The target is a GYD domain-containing protein from a bacterium of the Terrabacteria group, and the sequence here may be just one domain of it.

Target sequence: MLRPIPSAREGGTEMPVYVTLIKWTDQGRKAAADLPARVAQVDQRIQQAGGKVLGNYLTMGRFDQVAVIEVPDDETAAKLAIVVAGRGNATTETLRAFTMEEMKKLI

The site centers on a target helix with Glu75 and Lys79 at one end, followed by a nonpolar patch around Ala81, Ile82, Val83, Ala85 and Gly86. Nearby are Arg87 and Gly88 in a loop, Thr92 on a strand and Arg45 on another helix.

Starting binder, a 91-residue minibinder: QEVELTEEDLEEIFEEVLEDAKEEYGDQFEDEIEEFLEVFKESGGKDPEKAMAAVGDSIPDEDFDKFLDVVIDIFDAFLKLKKKKAKKKKQ

Folding the sequences together gives this model.
């Protein structure tokens, strides 16, 4: 009882979180060797926007990749979706996400 | 939440975005900008990814990253004008 509970004021948890669901097109599957370069391009743009990648996963099932990112706003997330999909290698669905901690404050 | 814009409001935004983009970038990408915006407009301003992908095959590889940056700037301008027009309708 003598120590206060640490504040959750770390910068990464205050920026909006987005979950990007990515499907490769036929073209994207054929160009898989370029995937590391495409990921690096997106990562650089996220960093330039003041954001952070929380996770990036190859997945099984309906989607081929899932990326979890923090960026300042919806507009930045939309611009990044254009970068991901703009060469015709993928399509995306972007979800504005709330952490379980944020969800508790909403309900 | 922004006020939902009418089809006429969106048309005015598309016309302004097209004119501004041609003035700023038209020396290199005039036809590609027109095609991007035509496809983007057909999606009701909702699918810039599809619009970019539709034009991408016509862009030489050495120019593709530069054109992608142009499209991102155009989309940003579209979003700003959309927000501005929605704000006026609230007043």
């Amino acid at each position: 009882m003598l120590r206060p509970i640490p504040s959750a004021r770390e910068g990464g948890t205050e920026m909006p979180v987005y979950v990007t669901l990515i499907k490769w097109t036929d073209q994207g599957r054929k160009a898989a060797a370029d995937l590391p370069a495409r990921v690096a391009q997106v990562d650089q743009r996220i960093q330039q926007a003041g954001g952070k990648v929380l996770g990036n996963y190859l997945t099984m099932g309906r989607f081929d990749q899932v990326a979890v990112i923090e960026v300042p706003d919806d507009e930045t997330a939309a611009k990044l979706a254009i970068v991901v999909a703009g060469r015709g290698n993928a399509t995306t669905e972007t979800l504005r996400a709330f952490t379980m901690e944020e969800m508790k404050k909403l309900i | 939440q922004e006020v939902e814009l009418t089809e006429e409001d969106l048309e005015e935004i598309f016309e302004e975005v097209l004119e501004d983009a041609k003035e700023e970038y038209g020396d290199q990408f005039e036809d590609e900008i027109e095609e991007f915006l035509e496809v983007f407009k057909e999606s009701g301003g909702k699918d810039p990814e599809k619009a970019m992908a539709a034009v991408g095959d016509s862009i030489p590889d050495e120019d593709f990253d530069k054109f992608l940056d142009v499209v991102i700037d155009i989309f940003d301008a579209f979003l700003k004008l959309k927000k501005k027009k929605a704000k006026k309708k609230k007043q």

The binder's second helix meets the site through Pro48, Glu49 and Met52. Its third helix contributes Phe64, Leu68, Ile72, Phe75 and Leu79, along with several charged residues. None of these binders has been made or tested, so all structures and binding effects are predictions. Mutations are always in the binder, and each design is compared with the parent sequence, meaning the best one up to that point.

The first design carries D57K and comes out ahead in the prediction. Binder Asp57, in the second helix, only grazes target Gln27, and the lysine has no lasting contact with the target. The contacts don't explain the gain, though reducing the negative charge of an acidic binder might play a part. D57K becomes part of the parent sequence.

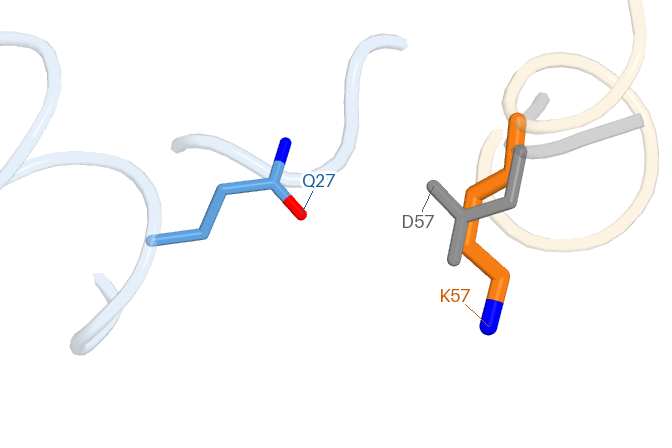
D57K near target Gln27, with the old side chain in gray, the new one in orange and target residues in blue. Dashes in these pictures mark polar contacts in a single prediction; a bond that most other predictions lack is treated as absent in the text.

F75V is predicted to weaken binding. In the parent sequence, binder Phe75 reaches from the third helix to lie against target Ala78, Lys79 and Ile82, while valine keeps no consistent contact. Valine is hydrophobic too, but it seems too short to span the gap. Phe75 stays.

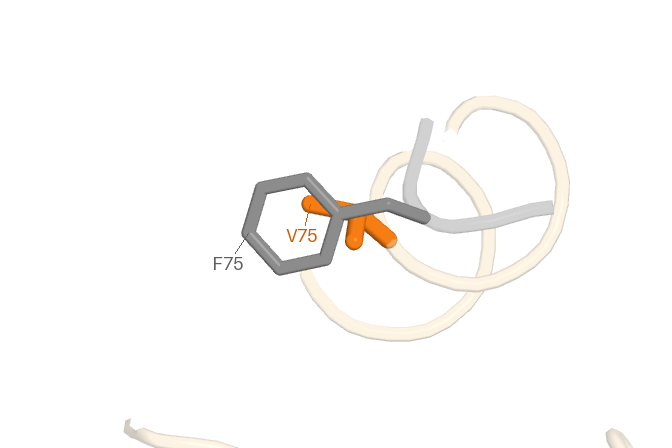
F75V, with the old binder laid onto the new pose and no target residue close enough to draw.

A design combining E49D, A53Q and V71A falls far behind in the prediction. Beforehand, binder Glu49 rests on target Ala81, Ile82 and Ala85 and hydrogen bonds to Thr92. Binder Ala53 makes a backbone-to-backbone hydrogen bond with target Gly86, and binder Val71 brushes target Ile82. The variant cannot be placed reliably on the target. Shortening residue 49 or crowding the close approach at 53 could be responsible, but the three mutations can't be separated, and all are dropped.

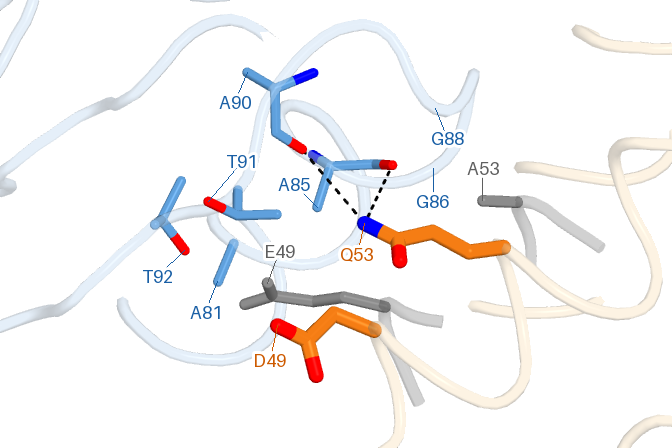
E49D and A53Q, shown with target Ala81, Ala85, Gly86, Gly88 and Ala90 through Thr92.

Together, D69F and K90E are predicted to impair binding. Binder Asp69, on the third helix, forms a salt bridge with target Arg45, and phenylalanine offers no steady contact in its place. Binder residue 90, near the C terminus, stays off the target as either lysine or glutamate. The lost charge pair is the likelier cause, although it isn't tested alone. Neither mutation is kept.

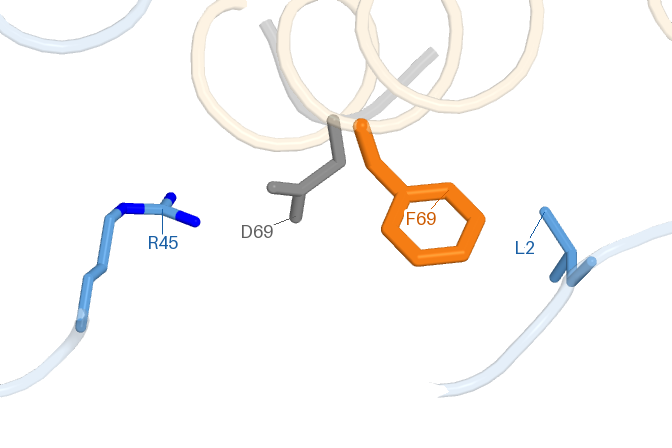
D69F with target Leu2 and Arg45.

With M52R and F75K, the prediction is a strongly destabilized complex. Binder Met52 normally covers target Ile82 and Gly86, and binder Phe75 meets Ile82 from the neighboring helix. After both become positively charged, no dependable binding pose emerges. Burying charge against a nonpolar patch is costly, and target Lys79 could repel the new lysine, so either mutation may contribute. The parent sequence stands.

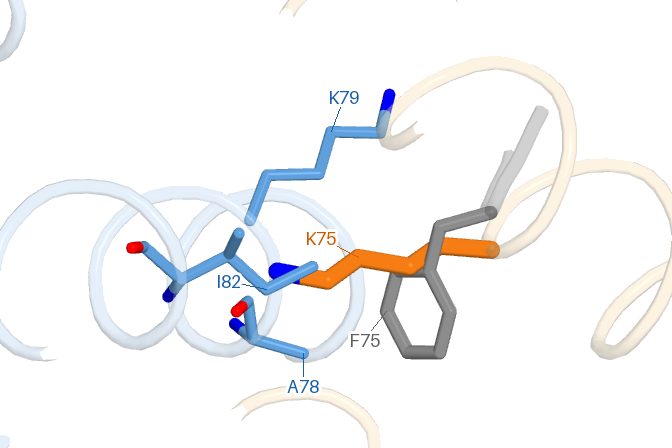
F75K with target Ala78, Lys79 and Ile82, the variant laid onto the earlier design's pose.

F75D comes out behind in the prediction. An aspartate might look like a partner for target Lys79, but it makes no lasting contact, and the ring's packing on target Ala78, Lys79 and Ile82 is gone. Elsewhere, the backbones of binder Gly56 and Ile59 gain hydrogen bonds to target Arg87, and binder Asp65 pairs with target Arg45. These apparently don't make up for the ring, and the design is set aside.

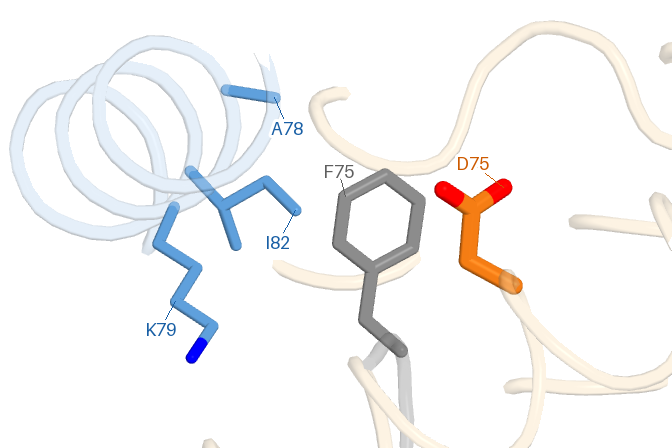
F75D with target Ala78, Lys79 and Ile82.

K83R leaves predicted binding essentially unchanged. Binder residue 83, late in the third helix, forms a salt bridge with target Glu75 as either lysine or arginine. Both side chains are long and positive, which seems to be enough here. The parent sequence keeps its lysine.

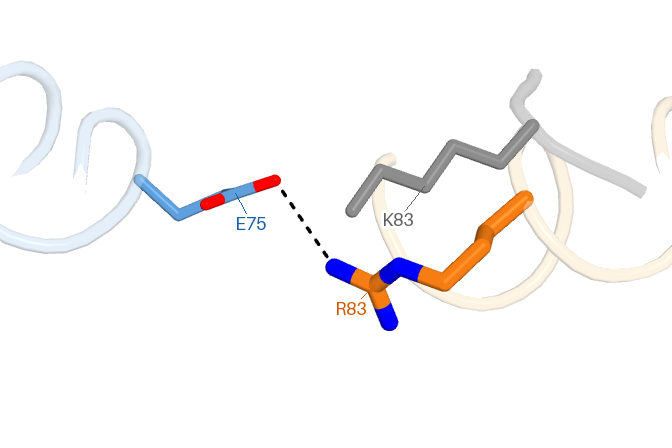
K83R with target Glu75.

The design with D65W is predicted to destabilize the complex. In the parent sequence, binder Asp65 on the third helix makes only glancing contact with target Gln41 and Arg87, whereas tryptophan packs against target Gln41, Arg45 and Val83. The extra packing doesn't translate into a gain. One possible reason is that an acid suits a spot flanked by arginines better than a bulky ring does. Asp65 is retained.

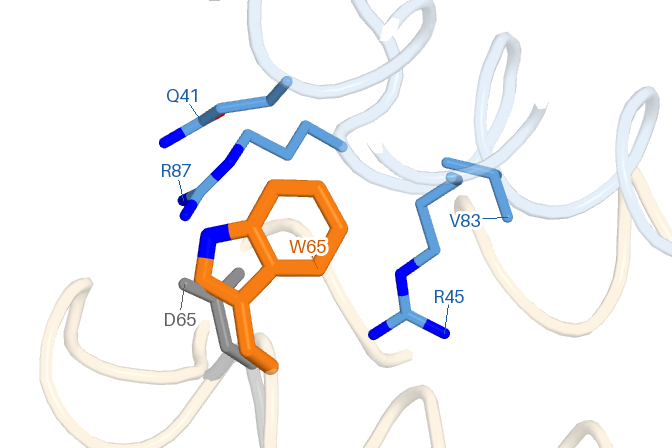
D65W with target Gln41, Arg45, Val83 and Arg87.

For F75H, the prediction is weaker binding. Histidine keeps a flat ring at binder position 75, but it only skims target Ala78 and Ile82 and loses the packing on Lys79. Being smaller and more polar than phenylalanine, it is probably a poorer cover for this surface. It is not carried forward.

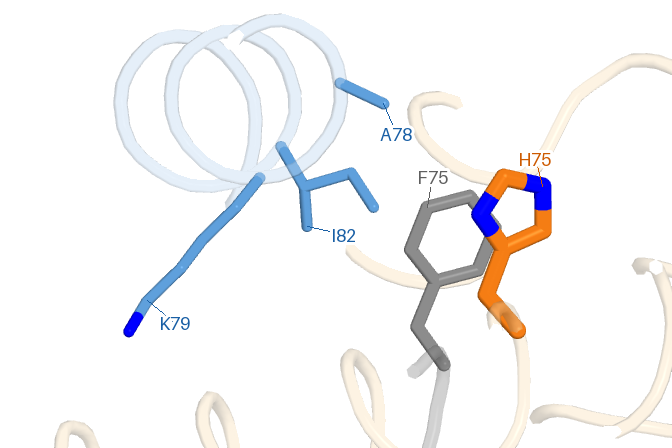
F75H with target Ala78, Lys79 and Ile82.

E4R with E49N is predicted to impair binding severely. Binder residue 4, in the N-terminal loop, has no regular target contact before or after. Binder Asn49 still touches target Ala81 and Ile82, still hydrogen bonds to Thr92, and adds a hydrogen bond to the Ile82 backbone, but it loses Ala85. The shorter side chain may cover the patch less well. That is a small change for so large a drop, however, and E4R can't be ruled out. Both are discarded.

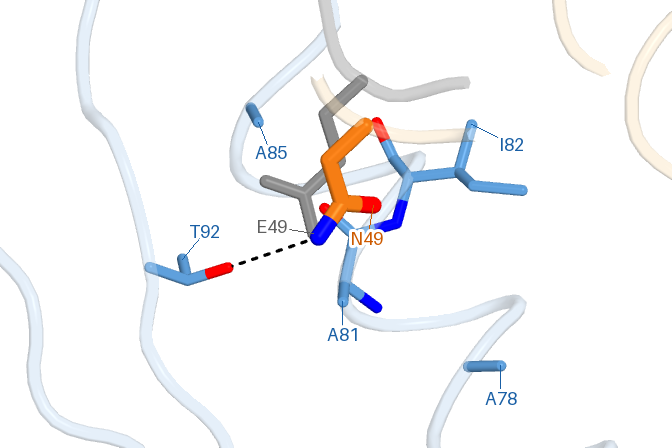
E49N with target Ala78, Ala81, Ile82, Ala85 and Thr92.

F75L ends up behind the parent sequence in the prediction. Leucine is a common stand-in for phenylalanine, yet here it just brushes target Ile82 and no longer packs on Ala78 or Lys79. This suggests the position needs the ring's reach and breadth as well as hydrophobicity. Binder Phe75 remains.

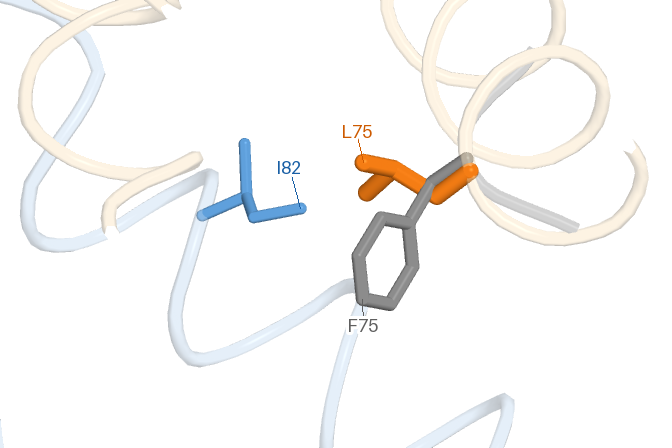
F75L with target Ile82, the old binder laid onto the new pose.

P48W, E49W and D69Q together are predicted to weaken binding greatly. They replace binder Pro48, which sits on target Ile82, binder Glu49, which lies across the patch to target Thr92, and binder Asp69, the partner of target Arg45. The variant has no convincing docked position. Adjacent tryptophans may be too bulky for this close fit, and glutamine cannot form a salt bridge, but the share of each is unknown. None is kept.

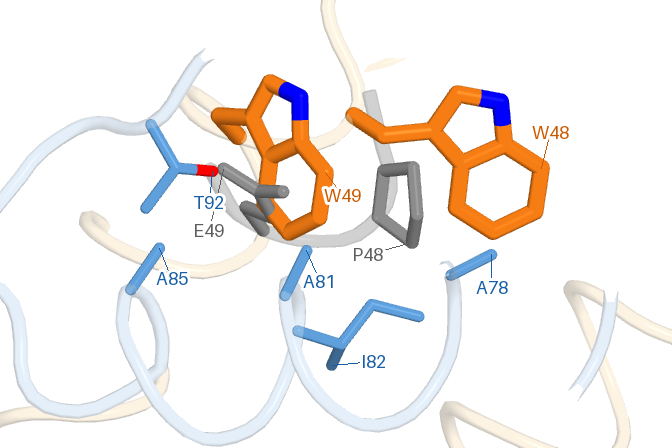
E49W and P48W with target Ala78, Ala81, Ile82, Ala85 and Thr92.

E49K comes out about level in the prediction. Like glutamate, binder Lys49 lies across target Ala81, Ile82 and Ala85, and it hydrogen bonds to Thr92, now through that residue's backbone. Binder Ala53 also gains packing on target Gly86. Since reversing the charge is tolerated, what seems to matter at 49 is a long, slender side chain with a polar tip. With no gain, the parent sequence keeps Glu49.

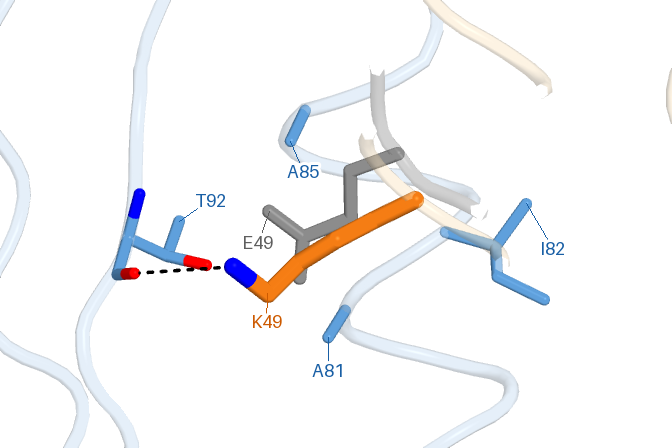
E49K with target Ala81, Ile82, Ala85 and Thr92.

Pairing A53N with I72D puts the design far behind in the prediction. In the parent sequence, binder Ala53 makes its backbone hydrogen bond to target Gly86, and binder Ile72, in the third helix, packs on target Lys79. The variant finds no trustworthy pose. Asparagine could crowd the backbone contact, and aspartate puts a charge in the binder's hydrophobic face, so either might be at fault. Both are dropped.

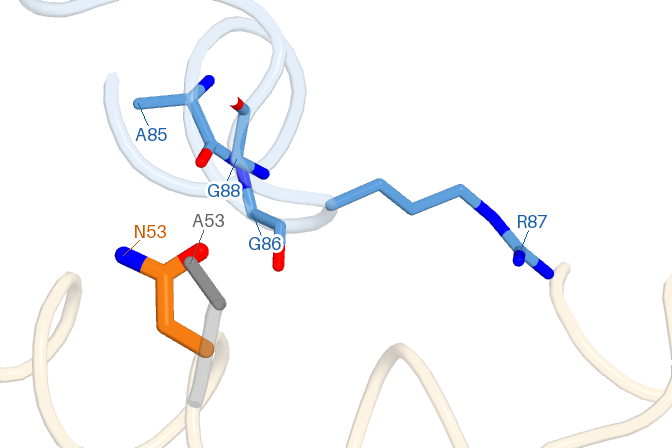
A53N with target Ala85, Gly86, Arg87 and Gly88.

F75I is predicted to make the complex less stable. Of the ring's partners, target Ala78, Lys79 and Ile82, isoleucine keeps only a light touch on Ile82. The interface also rearranges. As with F75D, binder Gly56 and Ile59 gain backbone hydrogen bonds to target Arg87, and binder Asp65 pairs with target Arg45. Meanwhile binder Pro48 leaves target Ile82, and binder Asp69 and Asp76 lose their salt bridges to target Arg45 and Lys79. The ring may therefore help set how the whole binder sits, and it stays.

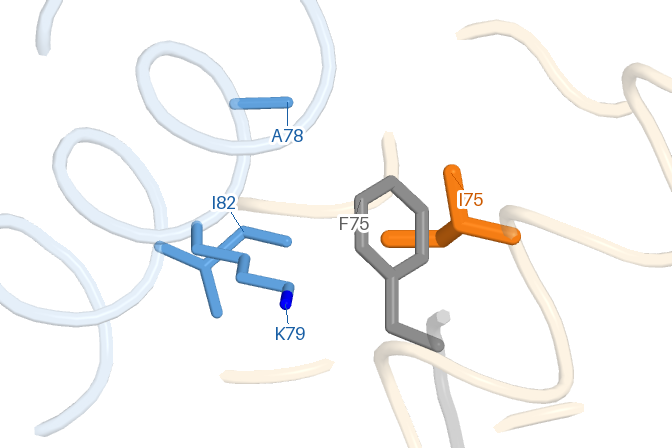
F75I with target Ala78, Lys79 and Ile82.

The combination of K46R and I72L is predicted to strengthen binding greatly. Binder residue 46, in a loop, makes no steady target contact in either form. Binder Ile72 packs only on target Lys79, while Leu72 reaches Lys79, Ile82 and Val83. Leucine branches farther from the backbone and favors helices, so a better fit to the nonpolar patch is a plausible explanation, though no design separates it from K46R. Both enter the parent sequence.

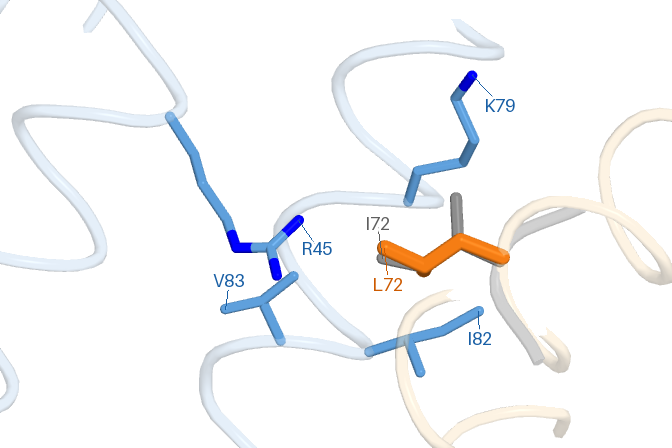
I72L with target Arg45, Lys79, Ile82 and Val83.

A design with A53L, D69Y and L72E is predicted to destabilize the complex badly. Binder Ala53 lightly touches target Ala85, Gly86 and Gly88, whereas leucine packs on Gly88. Binder Tyr69 loses the salt bridge to target Arg45. Binder Glu72 takes over that pairing but gives up the packing on target Lys79, Ile82 and Val83. Elsewhere, binder Glu49 shifts its packing from target Ile82 to Thr92, and binder Phe64 and Val71 settle on target Gly86 and Ile82, respectively. Trading hydrophobic coverage for a relocated salt bridge looks unfavorable, although all three mutations may contribute. The parent sequence is unchanged.

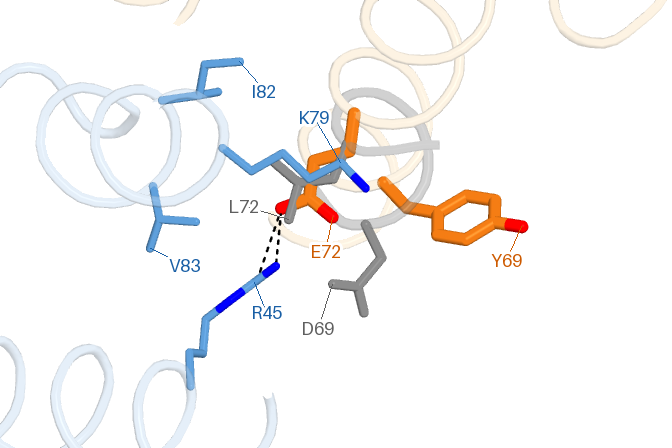
L72E and D69Y with target Arg45, Lys79, Ile82 and Val83.

Q1S, D76S and K83R together are predicted to improve binding. The binder's first residue stays clear of the target in both forms. Binder Asp76, on the third helix, has a salt bridge to target Lys79, and serine replaces it with hydrogen bonds to both Glu75 and Lys79. Binder Arg83 keeps the salt bridge to target Glu75. A neutral hydroxyl may suit this mixed-charge spot better than an acid that could repel Glu75. K83R alone made little difference in an earlier parent sequence, which hints at D76S without proving it. All three are kept.

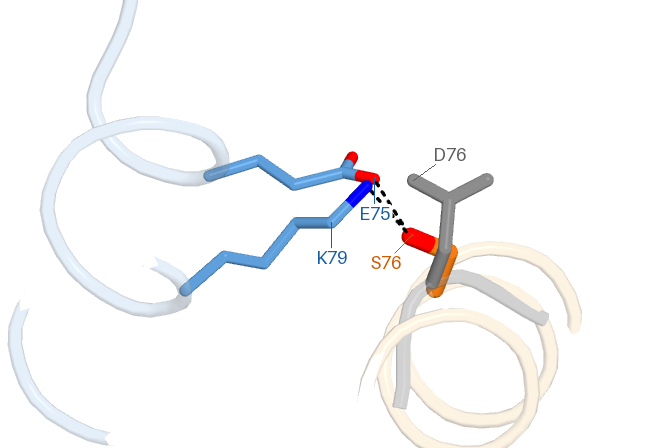
D76S with target Glu75 and Lys79.

That design is the best overall. It carries Q1S, K46R, D57K, I72L, D76S and K83R, comes out far ahead of the starting binder in the prediction, and has a confidently modelled interface.

Final sequence: SEVELTEEDLEEIFEEVLEDAKEEYGDQFEDEIEEFLEVFKESGGRDPEKAMAAVGKSIPDEDFDKFLDVVLDIFSAFLKLKRKKAKKKKQ

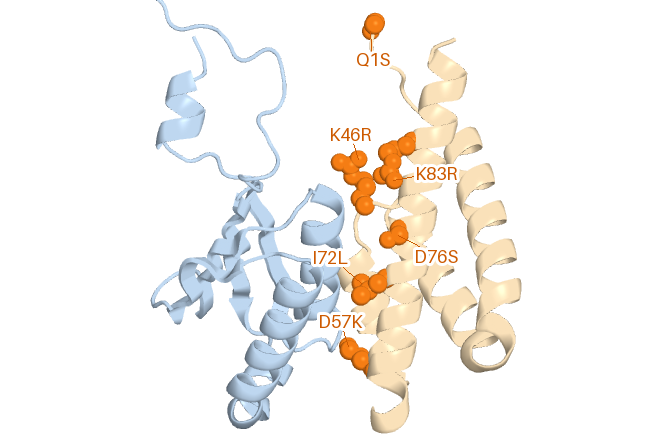
The final complex, with the target in pale blue, the binder in pale orange and side chains that differ from the start as orange spheres.

For this target, the predictions favor a close hydrophobic fit around its Ile82 and Val83, supplied by binder Pro48, Met52, Leu68, Leu72 and Phe75. The evidence is clearest at binder position 75, where phenylalanine beats valine, leucine, isoleucine, histidine and aspartate. Leucine is the favored residue at 72, though it arrives alongside another mutation. Binder position 49 suits a long side chain, glutamate or lysine, that can cross target Ala85 and reach Thr92. Alanine is the safest choice at 53, although larger residues appear there only in combinations.

Around that core, the favored design matches the target's charges. Binder Asp69 pairs with target Arg45, binder Asp61 and Asp65 pair with target Arg87, and lysine or arginine at binder position 83 pairs with target Glu75. Binder Ser76 hydrogen bonds to target Glu75 and Lys79. The predictions argue against charged residues at binder positions 52, 72 and 75, against added bulk at 48 and 53, against short or very bulky side chains at 49, and against aromatic rings in place of the acids at 65 and 69. Most of those warnings come from combined mutations, so they are firmest for positions 65 and 75.